Scientist: The target is a DUF3892 domain-containing protein from Hydrogenophaga: MREFEVNCVTRLSRSGGHEQLTPVGHIANHWRLTRESVIRQVESGAEAYYTLDKASGERCYIRVVRETGHPPYLRTQRAGGWTDHLLALPECGRTCELVG

The starting nanobody, numbered sequentially, is: EVQLQASGGGLVQPGGSLRLSCAASGITSILNLTSWYRQAPGKQREVVATITRGGTTYYQDSVEGRFTISRDMAKNTVYLQMNSLKPEDTAVYFCNALIYRNGMQFYWGQGTQVTVSS

Modelled complex:
Amino acid sequence: MREFEVNCVTRLSRSGGHEQLTPVGHIANHWRLTRESVIRQVESGAEAYYTLDKASGERCYIRVVRETGHPPYLRTQRAGGWTDHLLALPECGRTCELVG
Amino acid sequence: EVQLQASGGGLVQPGGSLRLSCAASGITSILNLTSWYRQAPGKQREVVATITRGGTTYYQDSVEGRFTISRDMAKNTVYLQMNSLKPEDTAVYFCNALIYRNGMQFYWGQGTQVTVSS
Repeated sequence: MREFEVNCVTRLSRSGGHEQLTPVGHIANHWRLTRESVIRQVESGAEAYYTLDKASGERCYIRVVRETGHPPYLRTQRAGGWTDHLLALPECGRTCELVG
Repeated sequence: EVQLQASGGGLVQPGGSLRLSCAASGITSILNLTSWYRQAPGKQREVVATITRGGTTYYQDSVEGRFTISRDMAKNTVYLQMNSLKPEDTAVYFCNALIYRNGMQFYWGQGTQVTVSS
């Protein structure tokens, strides 16, 4: 399974939570993926995406959250629990190309 | 299978120029990004320059103004023109292609050595 680091996000609203995060990407490698592309790959098992926890250096894997009556969204997880690392990431900015 | 062939490395004096080429074969899809990376001894591989499918270019700060990435669509070849070379540009240079096709697919070429020394 291919694994990719995510270190930036795009927010539809500055005040929103996880449901506002799309696309996600990698600043130095200049790519972004829509939330829908990430969901497709995570749920098929073809690709995994992670953030790096600055405090521990550990990988926090991006999971798909599905709640009845709501659109799916992305959230990170480490052993035993959800984390909010995606909300802390910087904006991808204009140097990240939307590739999928 | 997409294959990338990098060439054009060599030994040059500071202030000199080199042009690297990355020829792609086996292409059945449009390349979303093509990039040059470099890796100096004891250092991590880093992206130097990127060209998108639409022709937009991005550069690492340390090479902007000195390096130019370009492409020849008819030859499926991407170039890195390196001018005003400095000893700190010494590294193995690799080309890389990203194709988004049911996921991110990265393809790497063999490295080509660039050495800047008097």

Colleague: All structures and binding effects here are computed estimates that no experiment has checked.

Scientist: What does G103→L + F106→K do in the nanobody's CDR3?

Colleague: Predicted binding is greatly reduced. Originally, G103 lies lightly against target R2, Q41 and E47, and F106 rests on target F4. With added bulk at one position and a charge replacing the ring at the other, the complex cannot be modeled reliably. Either mutation could be responsible, and neither is kept.

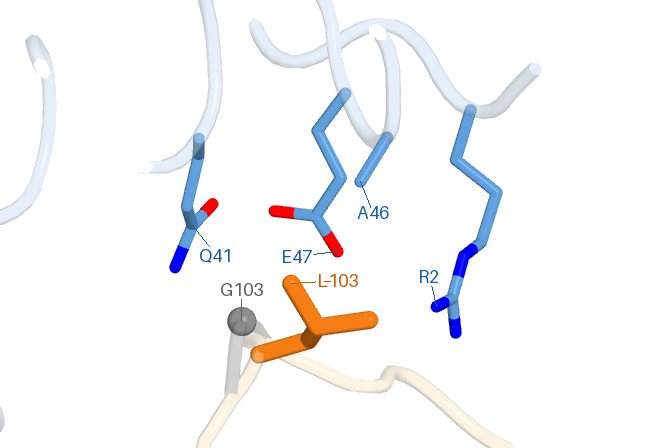
G103→L near target R2, Q41, A46 and E47, with the old side chain gray, the new one orange and target residues blue. In every panel, a dashed line is a polar contact in that particular model; the discussion ignores those that don't recur across predictions.

Scientist: What about G103→I + F106→L?

Colleague: This is also a much poorer predicted binder, with no dependable placement on the target. Leucine keeps position 106 hydrophobic, so added charge cannot explain both losses. Both steps replace the glycine and remove the ring facing target F4.

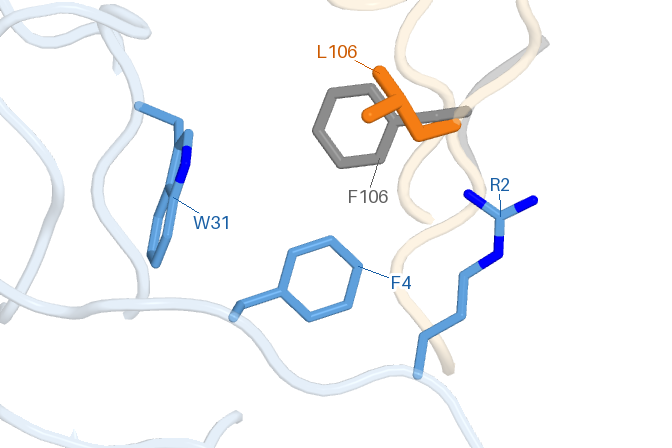
F106→L beside target R2, F4 and W31.

Scientist: And Q105→N, between those positions?

Colleague: Predicted binding is improved. Q105 has no consistent partner on the target, whereas N105 hydrogen-bonds to target R2. The shorter side chain may hold its amide in a better position for the arginine. N105 enters the parent sequence.

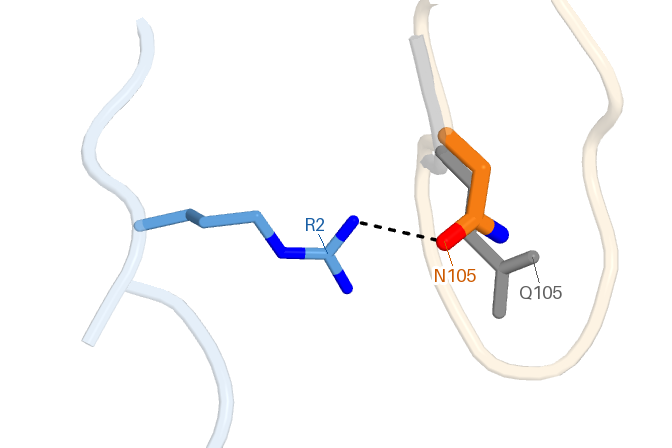
Q105→N beside target R2.

Scientist: How does L98→P, earlier in CDR3, compare with that parent sequence?

Colleague: Predicted binding is far weaker. L98 makes a hydrophobic contact with target V99, while the proline variant has no trustworthy bound structure. Proline restricts the backbone and lacks an amide hydrogen, so it may distort the base of the loop. L98 stays.

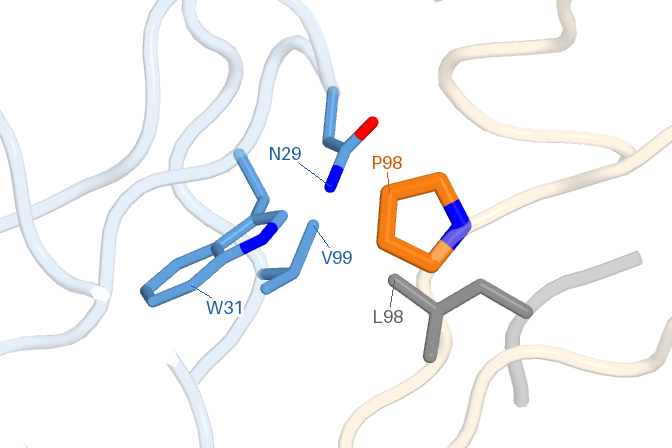
L98→P near target N29, W31 and V99.

Scientist: What follows from T52→Y + Y100→L?

Colleague: The predicted effect is strongly negative. T52 in CDR2 sits against target E97, and Y100 in CDR3 covers target L33, V99 and G100. The variant's position is too uncertain to assign contacts. Crowding at 52 or lost aromatic surface at 100 could explain it, and both mutations are dropped.

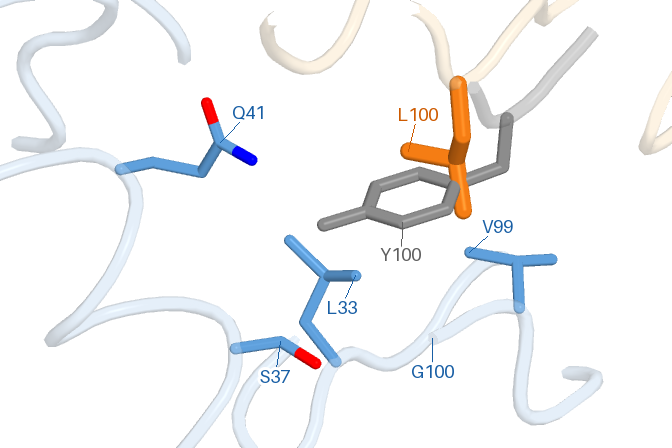
Y100→L among target L33, S37, Q41, V99 and G100.

Scientist: What happens with T52→S?

Colleague: It is expected to be a stronger binder. Serine keeps the contact with target E97, while binder L33 gains one with target W31 and framework V47 settles against target A28. Removing a methyl group may let the surfaces fit more closely. S52 is carried forward.

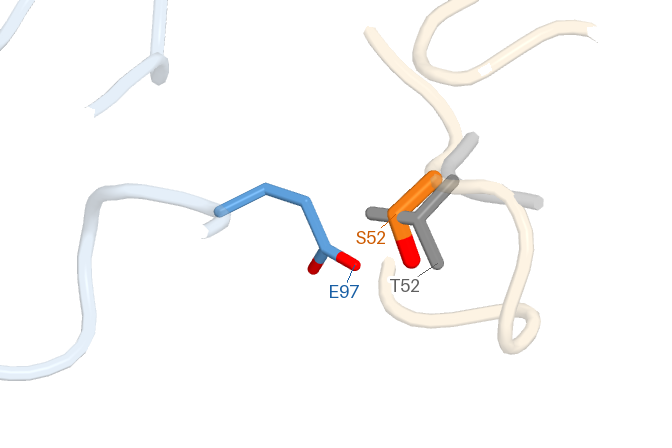
T52→S beside target E97.

Scientist: And two phenylalanines in CDR3, L98→F + N102→F?

Colleague: Predicted binding is sharply reduced. F98 still meets target V99, but F102 only grazes target Q41 and cannot make the hydrogen bond that N102 did. Binder Y58 gains contact with target E97, yet binder L33 leaves target W31 and N105 loses its bond to target R2. The missing polar contacts are a plausible cause, though bulk at 98 may contribute. The parent sequence stands.

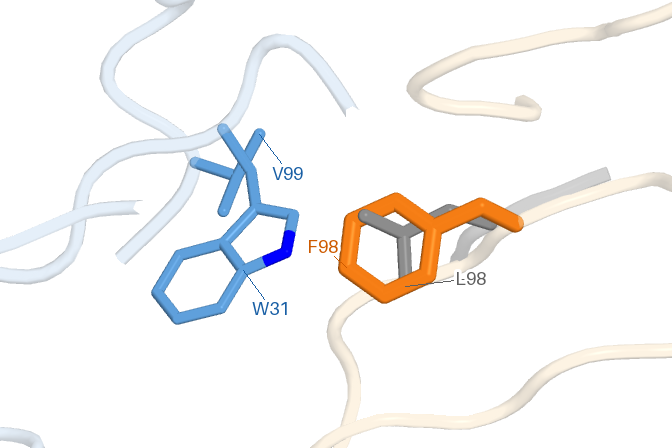
L98→F near target W31 and V99.

Scientist: What does G103→L do alone?

Colleague: Predicted binding is much weaker. The glycine skims target Q41 and E47, and with leucine no reliable complex emerges. This mutation is therefore enough for a large loss without any change at 106. The loop may need glycine's small size or its backbone freedom.

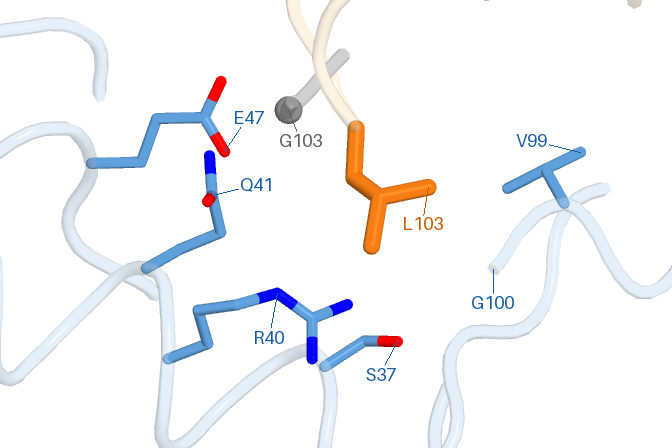
G103→L with target S37, R40, Q41, E47, V99 and G100.

Scientist: How does Y58→I + F106→E fare?

Colleague: It is a far poorer predicted binder. In CDR2, I58 preserves the tyrosine's contacts with target H30 and T95. E106, however, gives up target F4 and only brushes target R2. Binder V47 also loses target A28, and N105 its bond to target R2. A carboxylate seems ill suited to covering a phenylalanine, but this step cannot separate the mutations. Neither is retained.

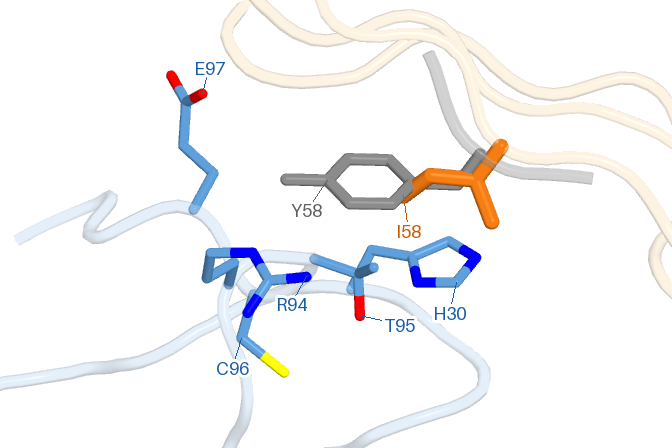
Y58→I near target H30, R94, T95, C96 and E97.

Scientist: What about R53→K in CDR2?

Colleague: Predicted binding is essentially unchanged. Neither side chain engages the target consistently, and the positive charge is preserved. The parent sequence keeps R53.

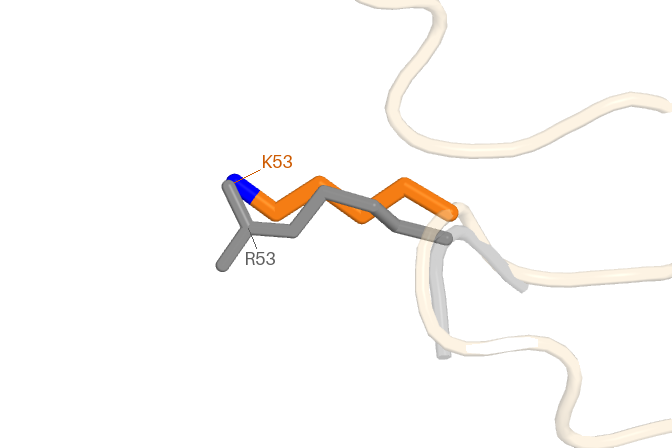
R53→K, with no target residue close enough to be drawn.

Scientist: What is the effect of T56→N + L98→M?

Colleague: The predicted effect is positive. T56 in CDR2 had no regular partner, but N56 hydrogen-bonds to target E97, whose carboxylate suits an amide donor. Flexible, hydrophobic M98 maintains the contact with target V99. Binder Y58 also reaches target E97, while binder L33 loses target W31. The added contacts around the glutamate may explain the gain, though neither mutation can be credited alone. Both join the parent sequence.

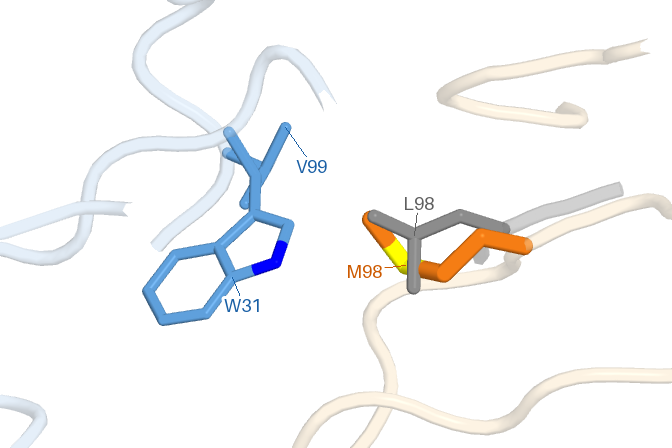
L98→M near target W31 and V99.

Scientist: And Y58→V in that sequence?

Colleague: Predicted binding is weaker. Y58 now lies against target H30, T95 and E97 and hydrogen-bonds to the glutamate. Valine retains H30 and T95 but loses E97, and binder N56 loses its bond there too. Tyrosine's reach and hydroxyl appear to support this polar cluster, so it stays.

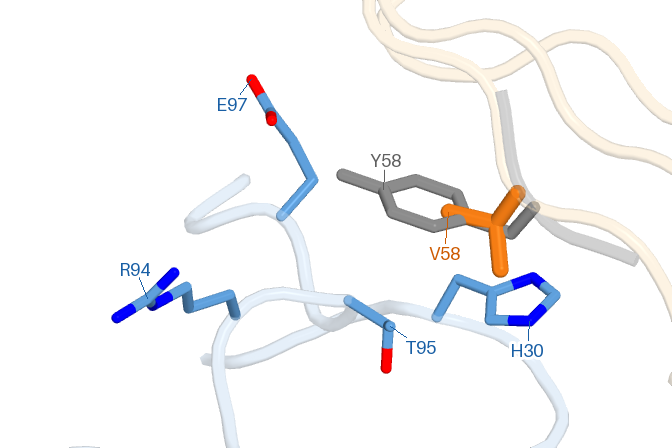
Y58→V near target H30, R94, T95 and E97.

Scientist: What does L33→N do in the nanobody's CDR1?

Colleague: It is expected to be a weaker binder. The leucine nestles against target E97 and V99, and asparagine trades those contacts for a hydrogen bond to the backbone of target H30. That bond apparently does not repay the lost nonpolar contact, so leucine remains.

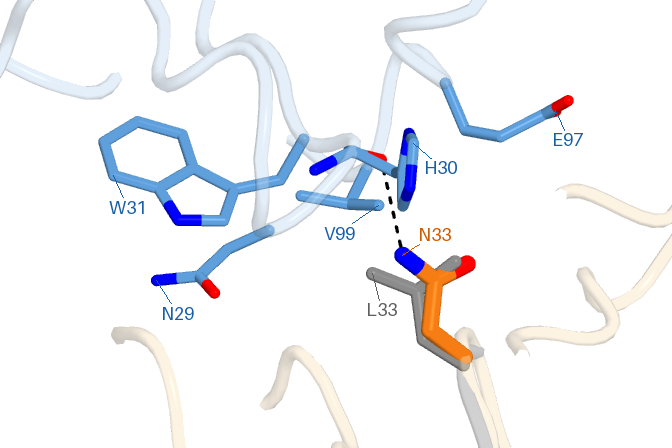
Binder L33→N among target N29, H30, W31, E97 and V99.

Scientist: Does R53→K behave differently in the current parent sequence?

Colleague: Predicted binding again stays about the same. Arginine and lysine both remain without a lasting target contact, and R53 is retained.

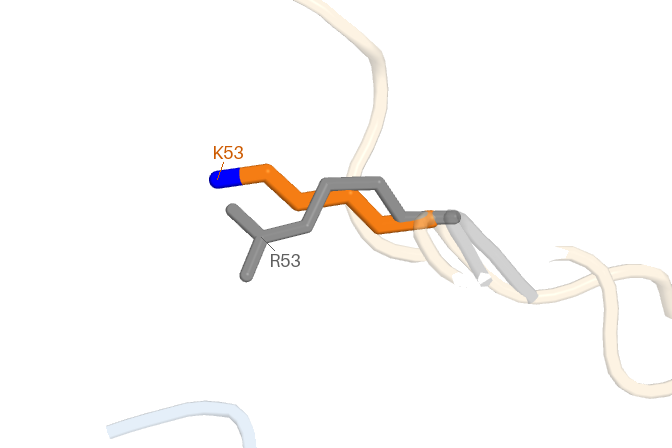
R53→K, shown without target residues because none is near enough.

Scientist: What about N32→D + Y100→L?

Colleague: Predicted binding is greatly reduced. In CDR1, N32 has only a faint contact with target V99, which aspartate loses. L100 merely skims target L33, V99 and G100, where the tyrosine sat firmly. A new backbone hydrogen bond from binder N102 to target R2 does not compensate. Both steps containing Y100→L suggest that the broad ring matters, although each includes another mutation. The pair is set aside.

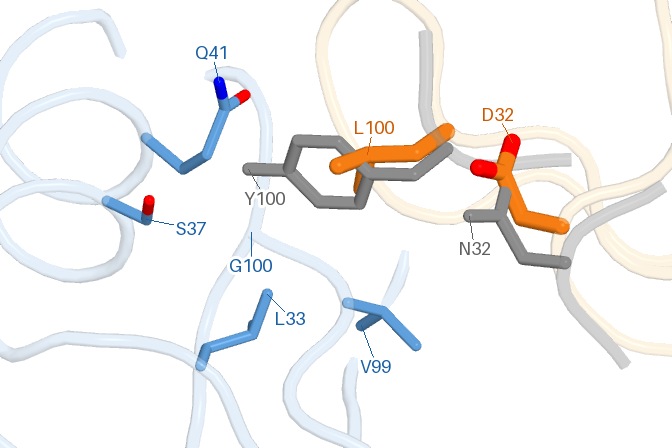
Y100→L and N32→D with target L33, S37, Q41, V99 and G100.

Scientist: How does a polar side chain at 103 do, with G103→Q?

Colleague: It is a poorer predicted binder. Like glycine, glutamine makes only light contact with target R2, Q41 and E47, but its neighbors change partners. Binder Y100 gains hydrogen bonds to target S37 and R40, and N102 gains a backbone bond to target R40. Meanwhile, N102 loses its bond to target Q41, and binder M104 its backbone bond to target E47. The original arrangement seems to suit the target better, and G103 stays.

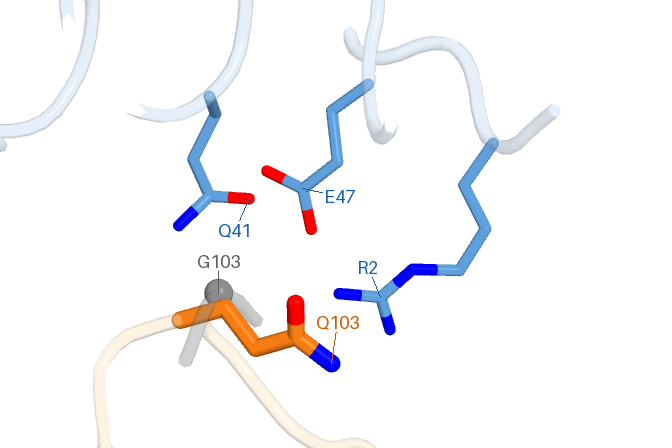
G103→Q near target R2, Q41 and E47.

Scientist: And L33→F + G103→L in the nanobody?

Colleague: The predicted effect is strongly negative. F33 adds target H30 and W31 to the leucine's contacts with E97 and V99, and L103 presses against target Q41 and E47. Binder S52 switches from resting against target E97 to hydrogen-bonding with it, and N102's bond to target Q41 becomes a backbone one. These contacts do not explain the loss well. G103→L already caused a large drop alone, so the effect of F33 remains unknown. Neither is kept.

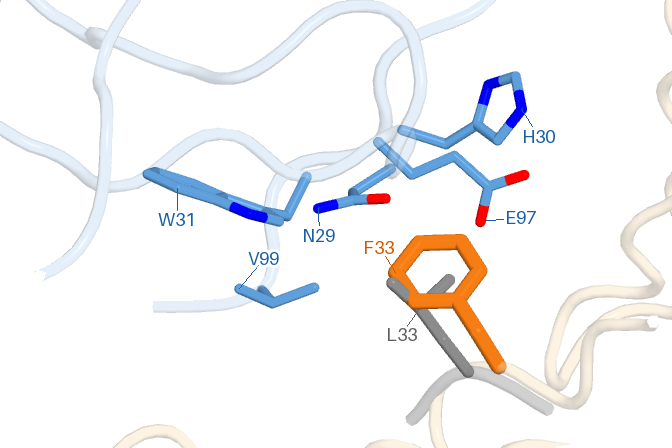
Binder L33→F among target N29, H30, W31, E97 and V99.

Scientist: What does F106→H do?

Colleague: Predicted binding is about unchanged. Histidine lies against target F4 as phenylalanine does, suggesting that a more polar flat ring can serve here. The parent sequence keeps F106.

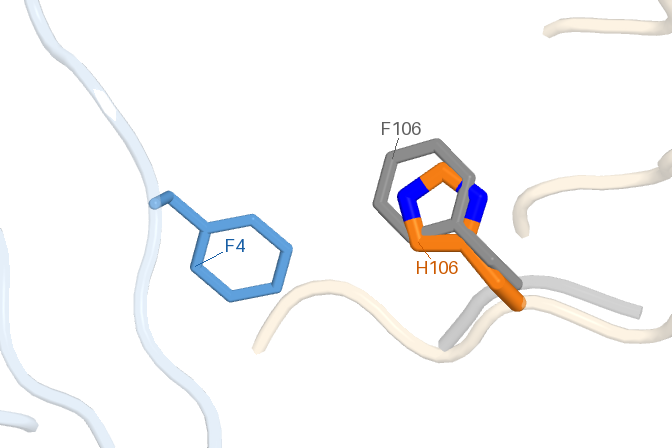
F106→H beside target F4.

Scientist: Which design comes out best overall?

Colleague: The one carrying T52→S + T56→N + L98→M + Q105→N. Its predicted binding is much stronger than the starting nanobody's, and its interface is modeled with confidence. N105's bond to target R2 is not a steady feature of this model, so that explanation remains tentative.

The sequence is: EVQLQASGGGLVQPGGSLRLSCAASGITSILNLTSWYRQAPGKQREVVATISRGGNTYYQDSVEGRFTISRDMAKNTVYLQMNSLKPEDTAVYFCNAMIYRNGMNFYWGQGTQVTVSS

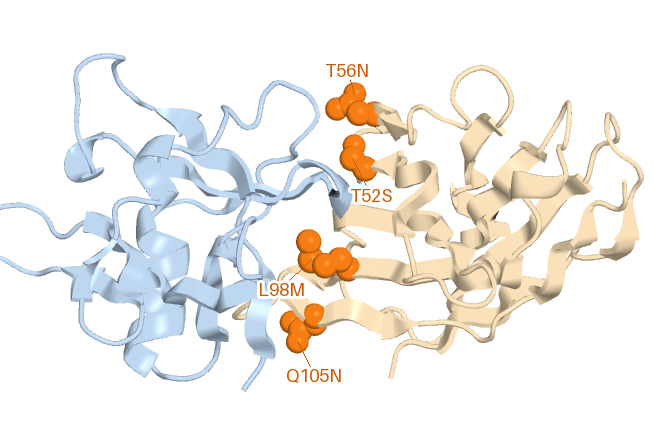
The final complex, with the target pale blue, the binder pale orange and side chains that differ from the start as orange spheres.

Scientist: So what does this target want from a binder?

Colleague: The predictions favor hydrophobic cover for target V99, supplied by binder L33, M98 and Y100, with the tyrosine also reaching target L33 and G100. Around target E97, they favor a small residue at binder position 52 and hydrogen-bond donors such as N56 and Y58.

In CDR3, they favor glycine at 103, asparagine at 105, an amide at 102 for target Q41, and a ring at 106 for target F4. Binder M104, never varied, lies against target F4, W31 and L33 while its backbone bonds to target R2 and E47. Also unvaried, binder Y37 bonds to target N29, V47 meets target A28, and T50 meets target H30.

The predictions argue against replacing G103, putting proline at 98, or using asparagine at 33 or valine at 58. Leucine at 100 and nonaromatic residues at 106 also look unfavorable, though they appear only in paired mutations. Extra contacts bring no assured gain in predicted binding, particularly when existing ones are displaced.